The target is a carboxymuconolactone decarboxylase family protein from Halieaceae, possibly a single domain of it. Its site spans several helices and the loops near its N-terminus, and the binder is an 88-residue helical minibinder.

Target sequence: MIDERFEAGMNVINELFPPTDGQEKPQPPYPEEIAADFAKFSVSTVMGDIWGREGLDKSKRALITIGALTVMDKPQQLKSYIEAALTLGVSRSEISEAIMHVSMYGGVPSAIQALAVAKEVFES

Starting binder: SFREYMEEFFRELAKESDPEDVEFLREKFFEGLANPELKNLGIGYFFALVPPSLYEELREKAEREGDEEALKELEEMERFRRSRPSPF

A model of the two together, with the target as the first chain:
């Protein structure tokens, strides 16, 4: 059943990920058997329960997320959250500094990949 | 009309899915069609909750039946979805 957590999560997605010009994004490649249930779960929890909390601004949450995704070597998701950070008014310099900051914790190779992703987003 | 086309889709979907969930989706979808400020949200609900195969069946049906209005609207929805970054 769709609930207020899911609705809150969809509102967060709408704020973070408005349409962008020029780039086509692929359909998520999830098995049809679970795609809707995964969406209900992930939207409600990640976006609704966590991103929807008042105790930390979304711009600051975006920087934490960029740092985590850099360390985890998740370039596809990292691209989306760099775009979200820019939408929220986070500067290119702040995004770059966040990646630089986590290089000492996650390793320089991960930071090199993340900086390349950031450059692609900045220049798109 | 495209509204009538989608009303039929939601009626059929309610036979296979929780009717309260389908009614919620239907309301959000049509709010998005009526209000440009809600368009992104309405399309987001649709593609988050409707399997890709059902979308393709819906688009193919419009094409087979020569419903040019419905086909155009469905394809515009897909273009709109593709223009948006994905959190997942």
């Amino acid at each position: 059943m769709i609930d207020e957590r899911f609705e809150a999560g969809m509102n967060v997605i709408n704020e973070l990920f408005p349409p962008t010009d020029g780039q086509e994004k692929p359909q998520p490649p999830y098995p049809e058997e679970i795609a809707a249930d995964f969406a209900k779960f992930s939207v409600s929890t990640v976006m609704g329960d966590i991103w929807g909390r008042e105790g930390l601004d979304k711009s600051k949450r975006a920087l934490i997320t960029i740092g985590a995704l850099t360390v985890m070597d998740k370039p596809q998701q990292l691209k989306s959250y760099i775009e979200a950070a820019l939408t929220l008014g986070v500067s290119r310099s702040e995004i770059s500094e966040a990646i630089m900051h986590v290089s000492m914790y996650g390793g320089v190779p991960s930071a090199i990949q993340a900086l390349a992703v950031a450059k692609e987003v900045f220049e798109s | 009309s495209f509204r009538e086309y989608m009303e039929e889709f939601f009626r059929e979907l309610a036979k296979e899915s929780d009717p309260e969930d389908v009614e919620f989706l239907r309301e959000k979808f049509f709010e998005g069609l009526a209000n440009p400020e809600l368009k992104n949200l309405g399309i987001g609900y649709f593609f988050a909750l409707v399997p890709p195969s059902l979308y393709e069946e819906l688009r193919e049906k419009a094409e087979r039946e020569g419903d040019e209005e419905a086909l155009k609207e469905l394809e515009e929805m897909e273009r709109f979805r593709r223009s948006r970054p994905s959190p997942f």

All structures and binding outcomes here are computed from models of the complex, not measured. Every mutation is in the binder and is made on the incumbent, the best design so far.

## Mutant 1

State whether S53H/E78N is favourable or unfavourable for binding.

Prediction: Unfavourable. Ser53, in helix 4, hydrogen-bonds to target Glu32 through its side chain and backbone. Histidine adds packing but loses the backbone bond, which may explain the decline. Position 78, in helix 5, makes no lasting contact either way. The starting design stays.

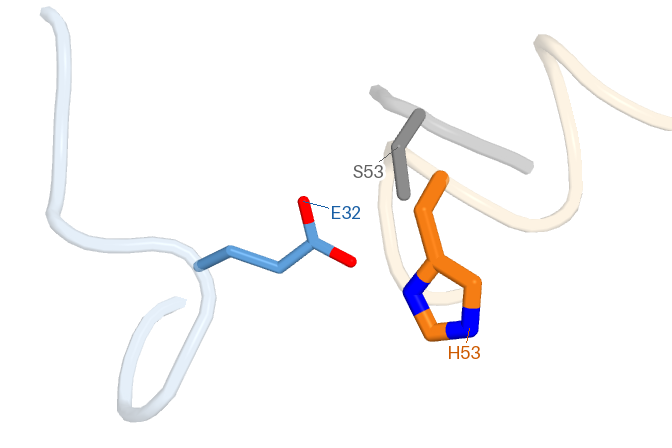
S53H beside target Glu32, with the old side chain gray, the new one orange and target residues blue. The close-ups each come from a single predicted structure, whose polar contacts are dashed; the text counts only contacts that most of the models share.

## Mutant 2

How does M6L/N40H alter the binder's recognition of the target?

Prediction: Recognition worsens greatly, and no reliable complex emerges. Asn40, in helix 3, hydrogen-bonds to target Asn14 and rests on Pro19, where histidine may be too bulky. Met6, in helix 1, has no steady contact, but replacing it could affect the fold.

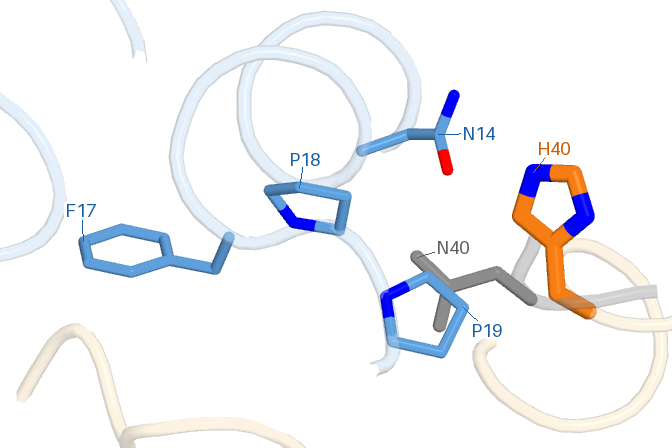
N40H near target Asn14 and Pro19.

## Mutant 3

True or false: relative to the incumbent, R81W would favour binding.

Prediction: False; it would disfavour binding. Arg81, in helix 5, lies against target Gln27. A rigid indole may suit this polar neighbour less than a flexible side chain does, though the mutant's placement is uncertain.

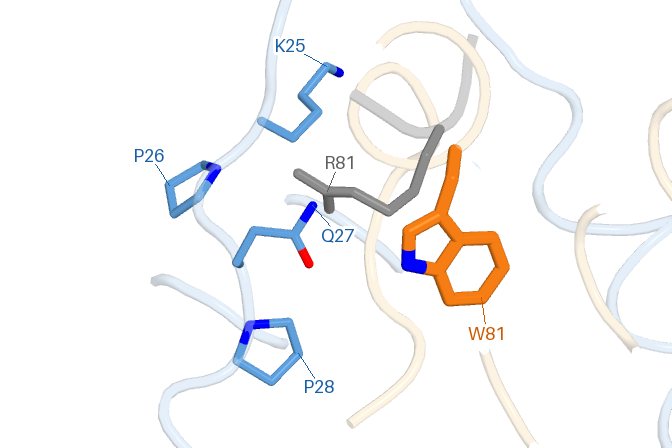
R81W near target Gln27 and Pro28.

## Mutant 4

Suppose R82L were present. Would this become a poorer binder?

Prediction: Yes, a poorer one, with no dependable docking. Arg82, in helix 5, packs against target Glu24, forms a salt bridge with it and pairs backbones with Lys25. Leucine probably makes a poor neighbour for the acid.

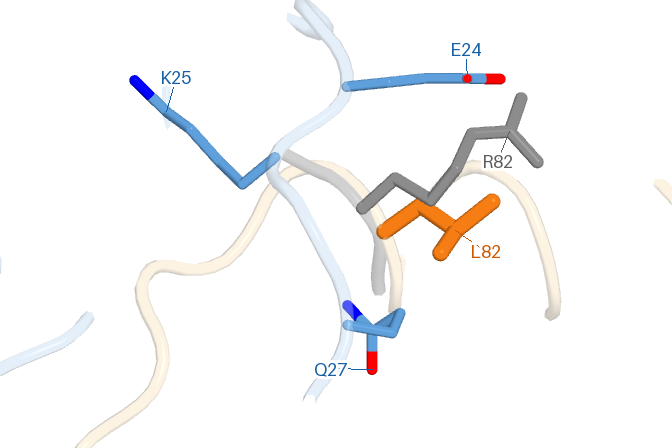
R82L near target Glu24 and Lys25.

## Mutant 5

Would one anticipate S83A/P85S to bind less well than the incumbent?

Prediction: No; better binding is anticipated. At the end of helix 5, Ala83 keeps serine's backbone bonds to target Thr20 and adds packing on Pro19. In the tail loop, Pro85 packs against target Phe17, Ser80 and Glu83, whereas Ser85 retains Phe17 and hydrogen-bonds to Glu83. Either change could help, and both are carried forward.

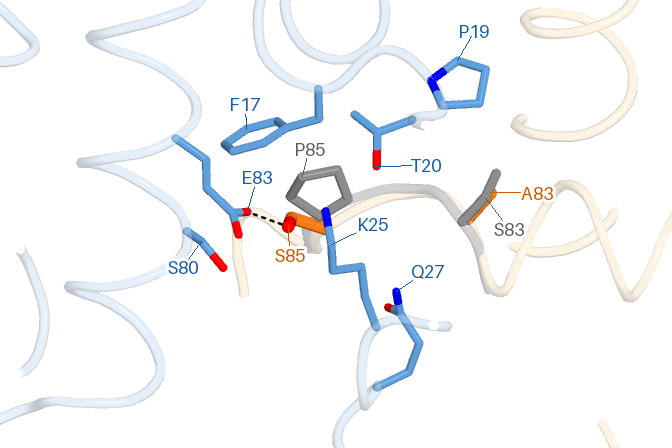
S83A/P85S with target Phe17, Pro19, Thr20 and Glu83.

## Mutant 6

A colleague expects D21N/P87M to bind more poorly than the incumbent. Do you agree?

Prediction: Yes, far more poorly, with no trustworthy pose. Asp21, in helix 2, contacts target Met1 and Ile2 and forms a salt bridge with Lys40, which neutral asparagine cannot. In the tail, Pro87 nestles against target Ile13, Phe17 and Met47, and methionine lacks its rigidity. Either loss could be responsible.

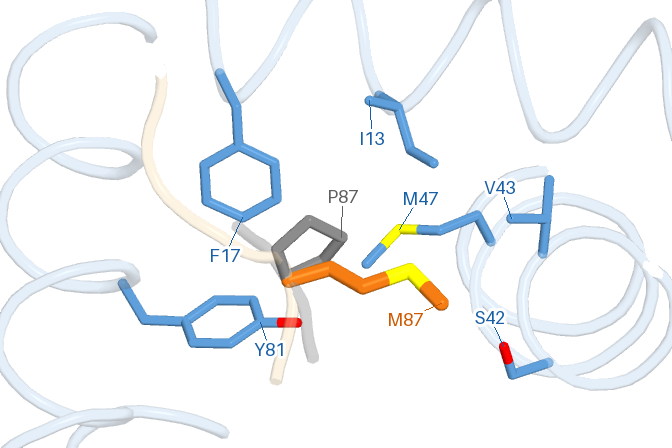
P87M near target Ile13, Phe17 and Met47.

## Mutant 7

Is F88T favourable or unfavourable for binding?

Prediction: Unfavourable. The C-terminal Phe88 packs against target Ser42, Val43, Val46 and Met47, and its backbone hydrogen-bonds to Tyr30. Threonine loses these contacts and only grazes target Tyr81. It seems too small and polar for this largely hydrophobic patch.

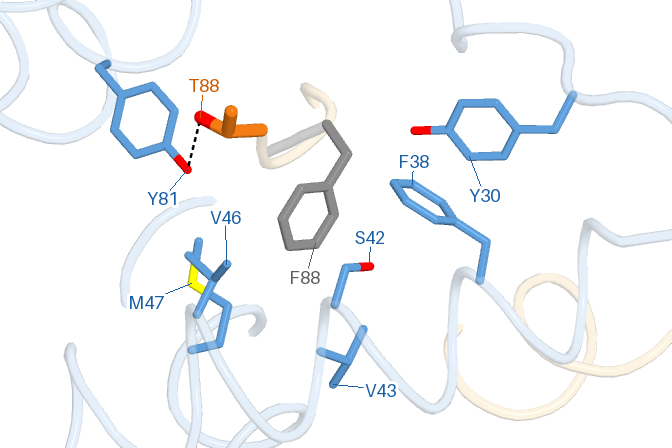
F88T with target Tyr30, Val43, Met47 and Tyr81.

## Mutant 8

How does G44Q change recognition of the target?

Prediction: Recognition worsens sharply. Gly44, in helix 3, just brushes target Met10. The mutant cannot be placed reliably, plausibly because glutamine needs room that the closely apposed helices lack.

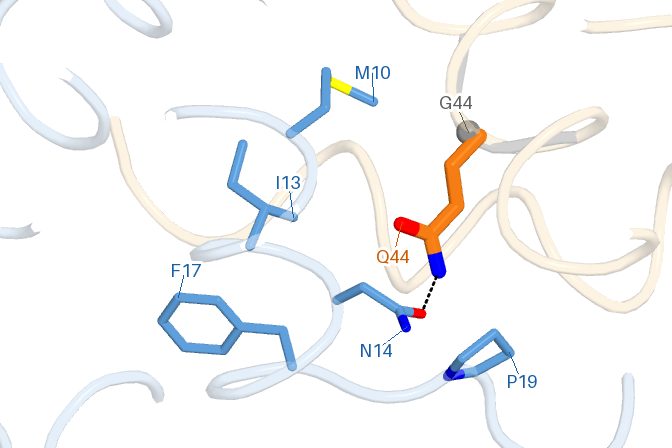
G44Q near target Met10, Ile13 and Asn14.

## Mutant 9

True or false: R84M would favour binding over the incumbent.

Prediction: False; it would disfavour binding. Arg84, at the start of the tail, hydrogen-bonds to target Asn14 and the backbone of Phe17. Methionine instead packs on target Pro19 and bonds to Gln27 through its backbone, while binder Ala83 loses a bond to target Thr20. Hydrogen-bond donors seem more useful here than hydrophobic packing.

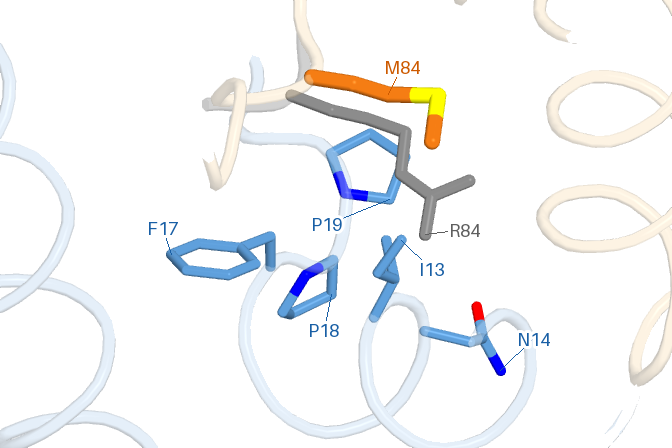
R84M with target Asn14, Phe17 and Pro19.

## Mutant 10

Suppose the binder carried F88V. Would it be a poorer binder?

Prediction: Yes, a poorer one. Valine retains target Tyr30, Ser42 and Val46 but no longer reaches Val43 or Met47. Elsewhere, binder Asn40 gains a bond to target Asn14, and binder Pro51 meets target Glu32, evidently without compensating. Position 88 appears to need size as well as hydrophobicity.

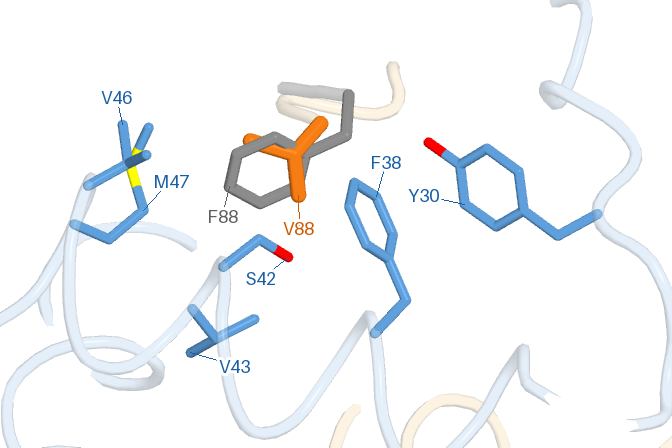
F88V with target Ser42, Val43, Val46 and Met47.

## Mutant 11

Would one expect P52A/R82K to bind less well than the incumbent?

Prediction: No; better binding is expected. In helix 4, alanine loses most of Pro52's contact with target Glu32. Lys82 keeps the packing on target Glu24 and the backbone bond to Lys25, but not the salt bridge, which therefore looks dispensable. These contacts do not explain the gain. Both mutations join the incumbent.

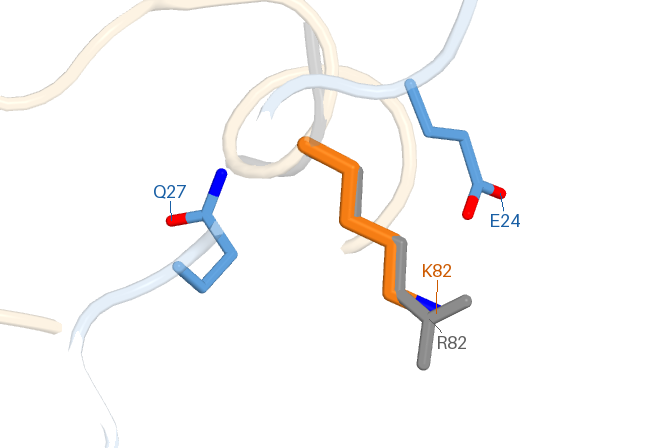
R82K beside target Glu24 and Gln27.

## Mutant 12

A colleague suspects that S53R/S85N binds more poorly than the incumbent. Is that likely?

Prediction: Yes, much more poorly. Arg53 trades serine's hydrogen bonds to target Glu32 for packing and a salt bridge. Asn85 still bonds to target Glu83 but leaves Phe17 and meets Lys25. The tail rearranges: despite some new contacts, binder Ser86 loses target Pro28 and Ser80, and binder Pro87 loses target Ile13. That shift may matter, though neither mutation is tested alone.

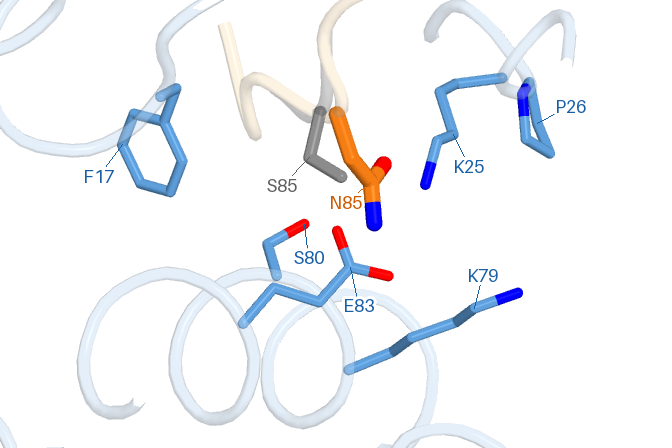
S85N with target Phe17, Lys25, Ser80 and Glu83.

## Mutant 13

State whether F88S is favourable or unfavourable for binding.

Prediction: Strongly unfavourable, with no credible complex. Serine offers almost nothing to replace the ring's packing on target Val43, Val46 and Met47. Its doing worse than threonine or valine fits a need for hydrophobic bulk.

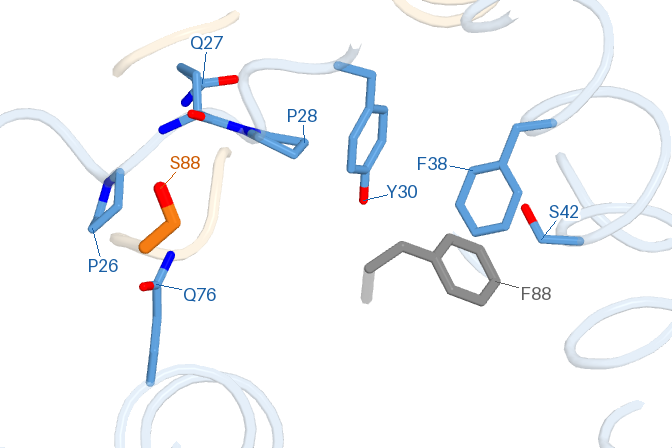
F88S laid onto the earlier design's pose, near target Tyr30, Phe38 and Ser42.

## Mutant 14

How does F80V affect recognition of the target?

Prediction: Recognition improves. Phe80, in helix 5, hardly reaches target Pro19, whereas valine packs against it. Binder Lys28, Ala48 and Arg84 also gain packing on target Glu7, Met10 and Pro19, respectively. The smaller side chain may let the binder settle closer, and it is carried forward.

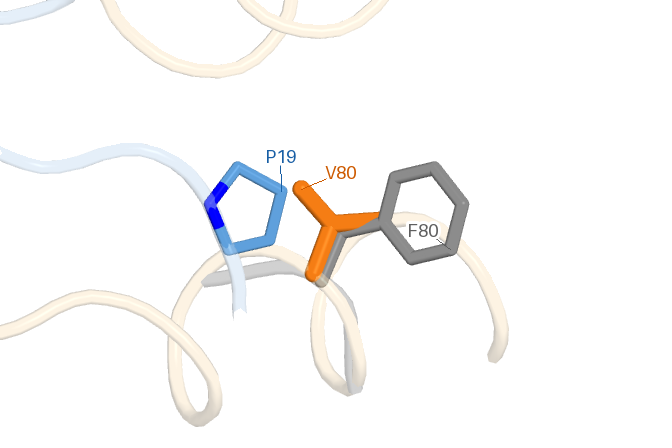
F80V beside target Pro19.

## Mutant 15

True or false: compared with the incumbent, A83S/P87L would favour binding.

Prediction: False; it would heavily disfavour binding. Restoring Ser83 leaves that position's contacts unchanged. Leu87 keeps target Ile13, Phe17 and Tyr81 but loses Met47, while binder Arg84 and Phe88 lose hydrogen bonds to target Phe17 and Tyr30. Proline may hold the tail in shape, although the reversion could contribute.

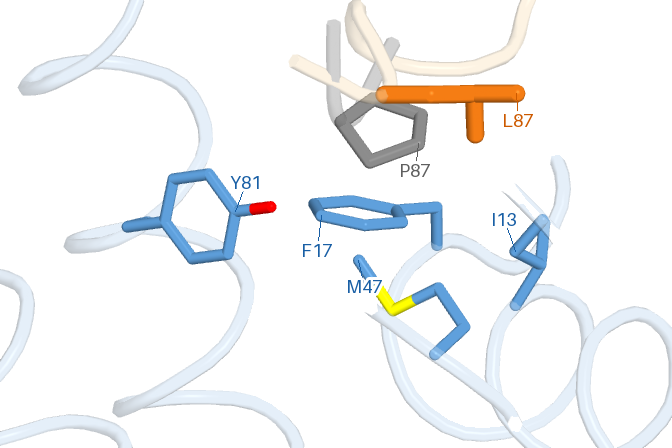
P87L with target Ile13, Phe17, Met47 and Tyr81.

## Mutant 16

Suppose A83L/P87Y were introduced. Would binding become poorer?

Prediction: Yes, poorer. Leu83 stays on target Pro19 but loses a bond to Thr20. Tyr87 keeps proline's contacts, reaches target Val43 and hydrogen-bonds to Ser42. However, binder Phe88 loses target Val43 and Tyr30, and binder Arg84 loses target Gln27. Tyrosine may be crowding its neighbour, though leucine's share is unknown.

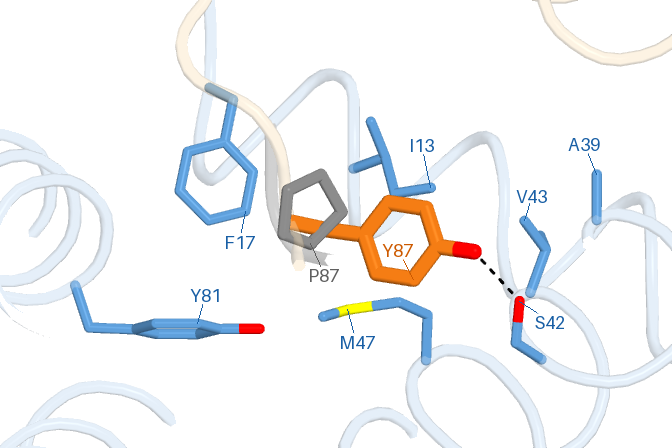
P87Y with target Phe17, Ser42, Val43 and Met47.

## Mutant 17

Would one anticipate K28F to bind less well than the incumbent?

Prediction: Yes, far weaker binding is anticipated, and the docking becomes uncertain. Lys28, in helix 2, packs against target Glu7 and forms a salt bridge with it. An uncharged ring presumably leaves that acid without a partner.

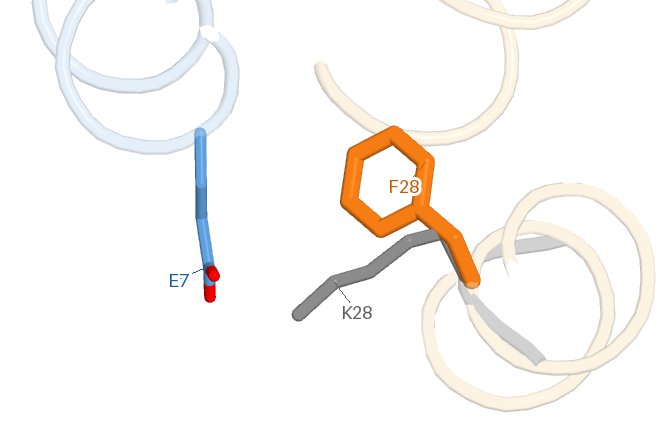
K28F laid onto the earlier design's pose, beside target Glu7.

## Mutant 18

A colleague thinks Y45M/R84K binds more poorly than the incumbent. What is your view?

Prediction: It does, by a wide margin. In helix 3, Met45 touches target Phe6 and Met10 as tyrosine does, though perhaps less snugly. Lys84 retains target Asn14, Pro19 and Gln27 but loses the bond to Phe17's backbone. Binder Ala48 and Val80 lose their packing, and binder Leu41 shifts from target Asn14 to Asn11. The two mutations' effects cannot be separated.

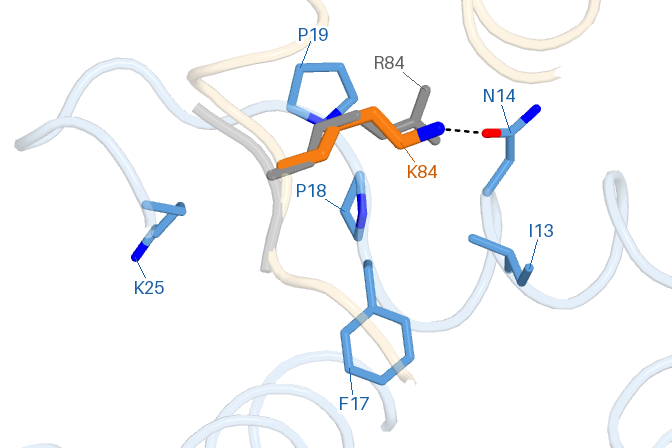
R84K with target Asn14, Phe17 and Pro19.

## Mutant 19

Is L41F/F88M favourable or unfavourable for binding?

Prediction: Highly unfavourable. Leu41, in helix 3, packs on target Met10 and Asn14, but phenylalanine keeps only Asn14. Met88 retains much of the ring's packing yet loses target Val43 and the backbone bond to Tyr30. Binder Arg81 gains packing on target Gln27. Either mutation may be a poor match in shape.

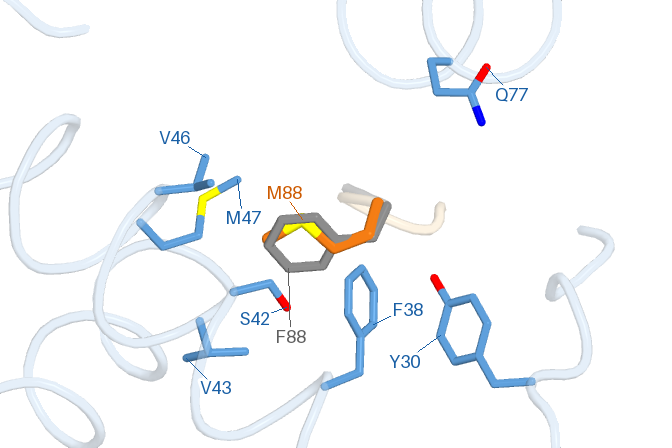
F88M with target Tyr30, Val43, Met47 and Gln77.

## What the target wants

The best design is mutant 14, carrying P52A/F80V/R82K/S83A/P85S. It has a confidently modelled interface and is predicted to bind far better than the start.

Final binder: SFREYMEEFFRELAKESDPEDVEFLREKFFEGLANPELKNLGIGYFFALVPASLYEELREKAEREGDEEALKELEEMERVRKARSSPF

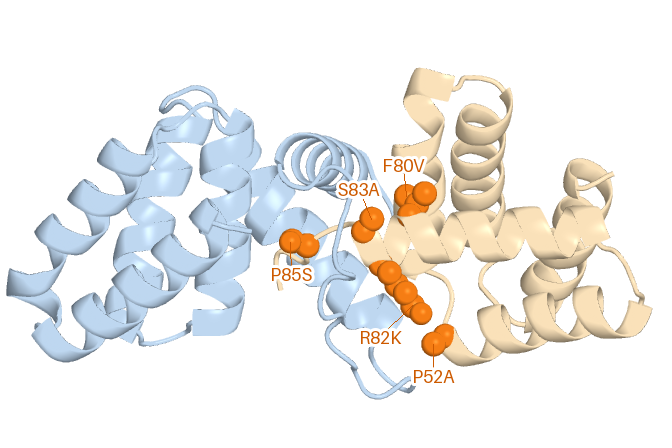
The final complex, with the target pale blue, the binder pale orange and side chains that differ from the start as orange spheres.

In the tail, the predictions favour a large aromatic at position 88, covering target Val43, Val46 and Met47, and arginine at 84, donating hydrogen bonds to target Asn14 and Phe17. They also support proline at 87, against target Ile13, Phe17 and Met47, though it is only ever replaced alongside another mutation.

Along the helices, they favour a positive charge at 28 facing target Glu7, glycine at 44 and a compact hydrophobe at 80 against target Pro19. Binder Phe24, Leu41, Tyr45, Ala48 and Leu49 cover target Ile2, Phe6 and Met10, while binder Asp21 pairs with target Lys40. Long, basic side chains seem to suit 81 and 82, and paired mutations point tentatively to small residues at 53, 83 and 85.

The predictions argue against shrinking Phe88, adding bulk at 44, or putting hydrophobes at 28, 81, 82 or 84. A new contact is also of doubtful value when it displaces the tail's existing ones.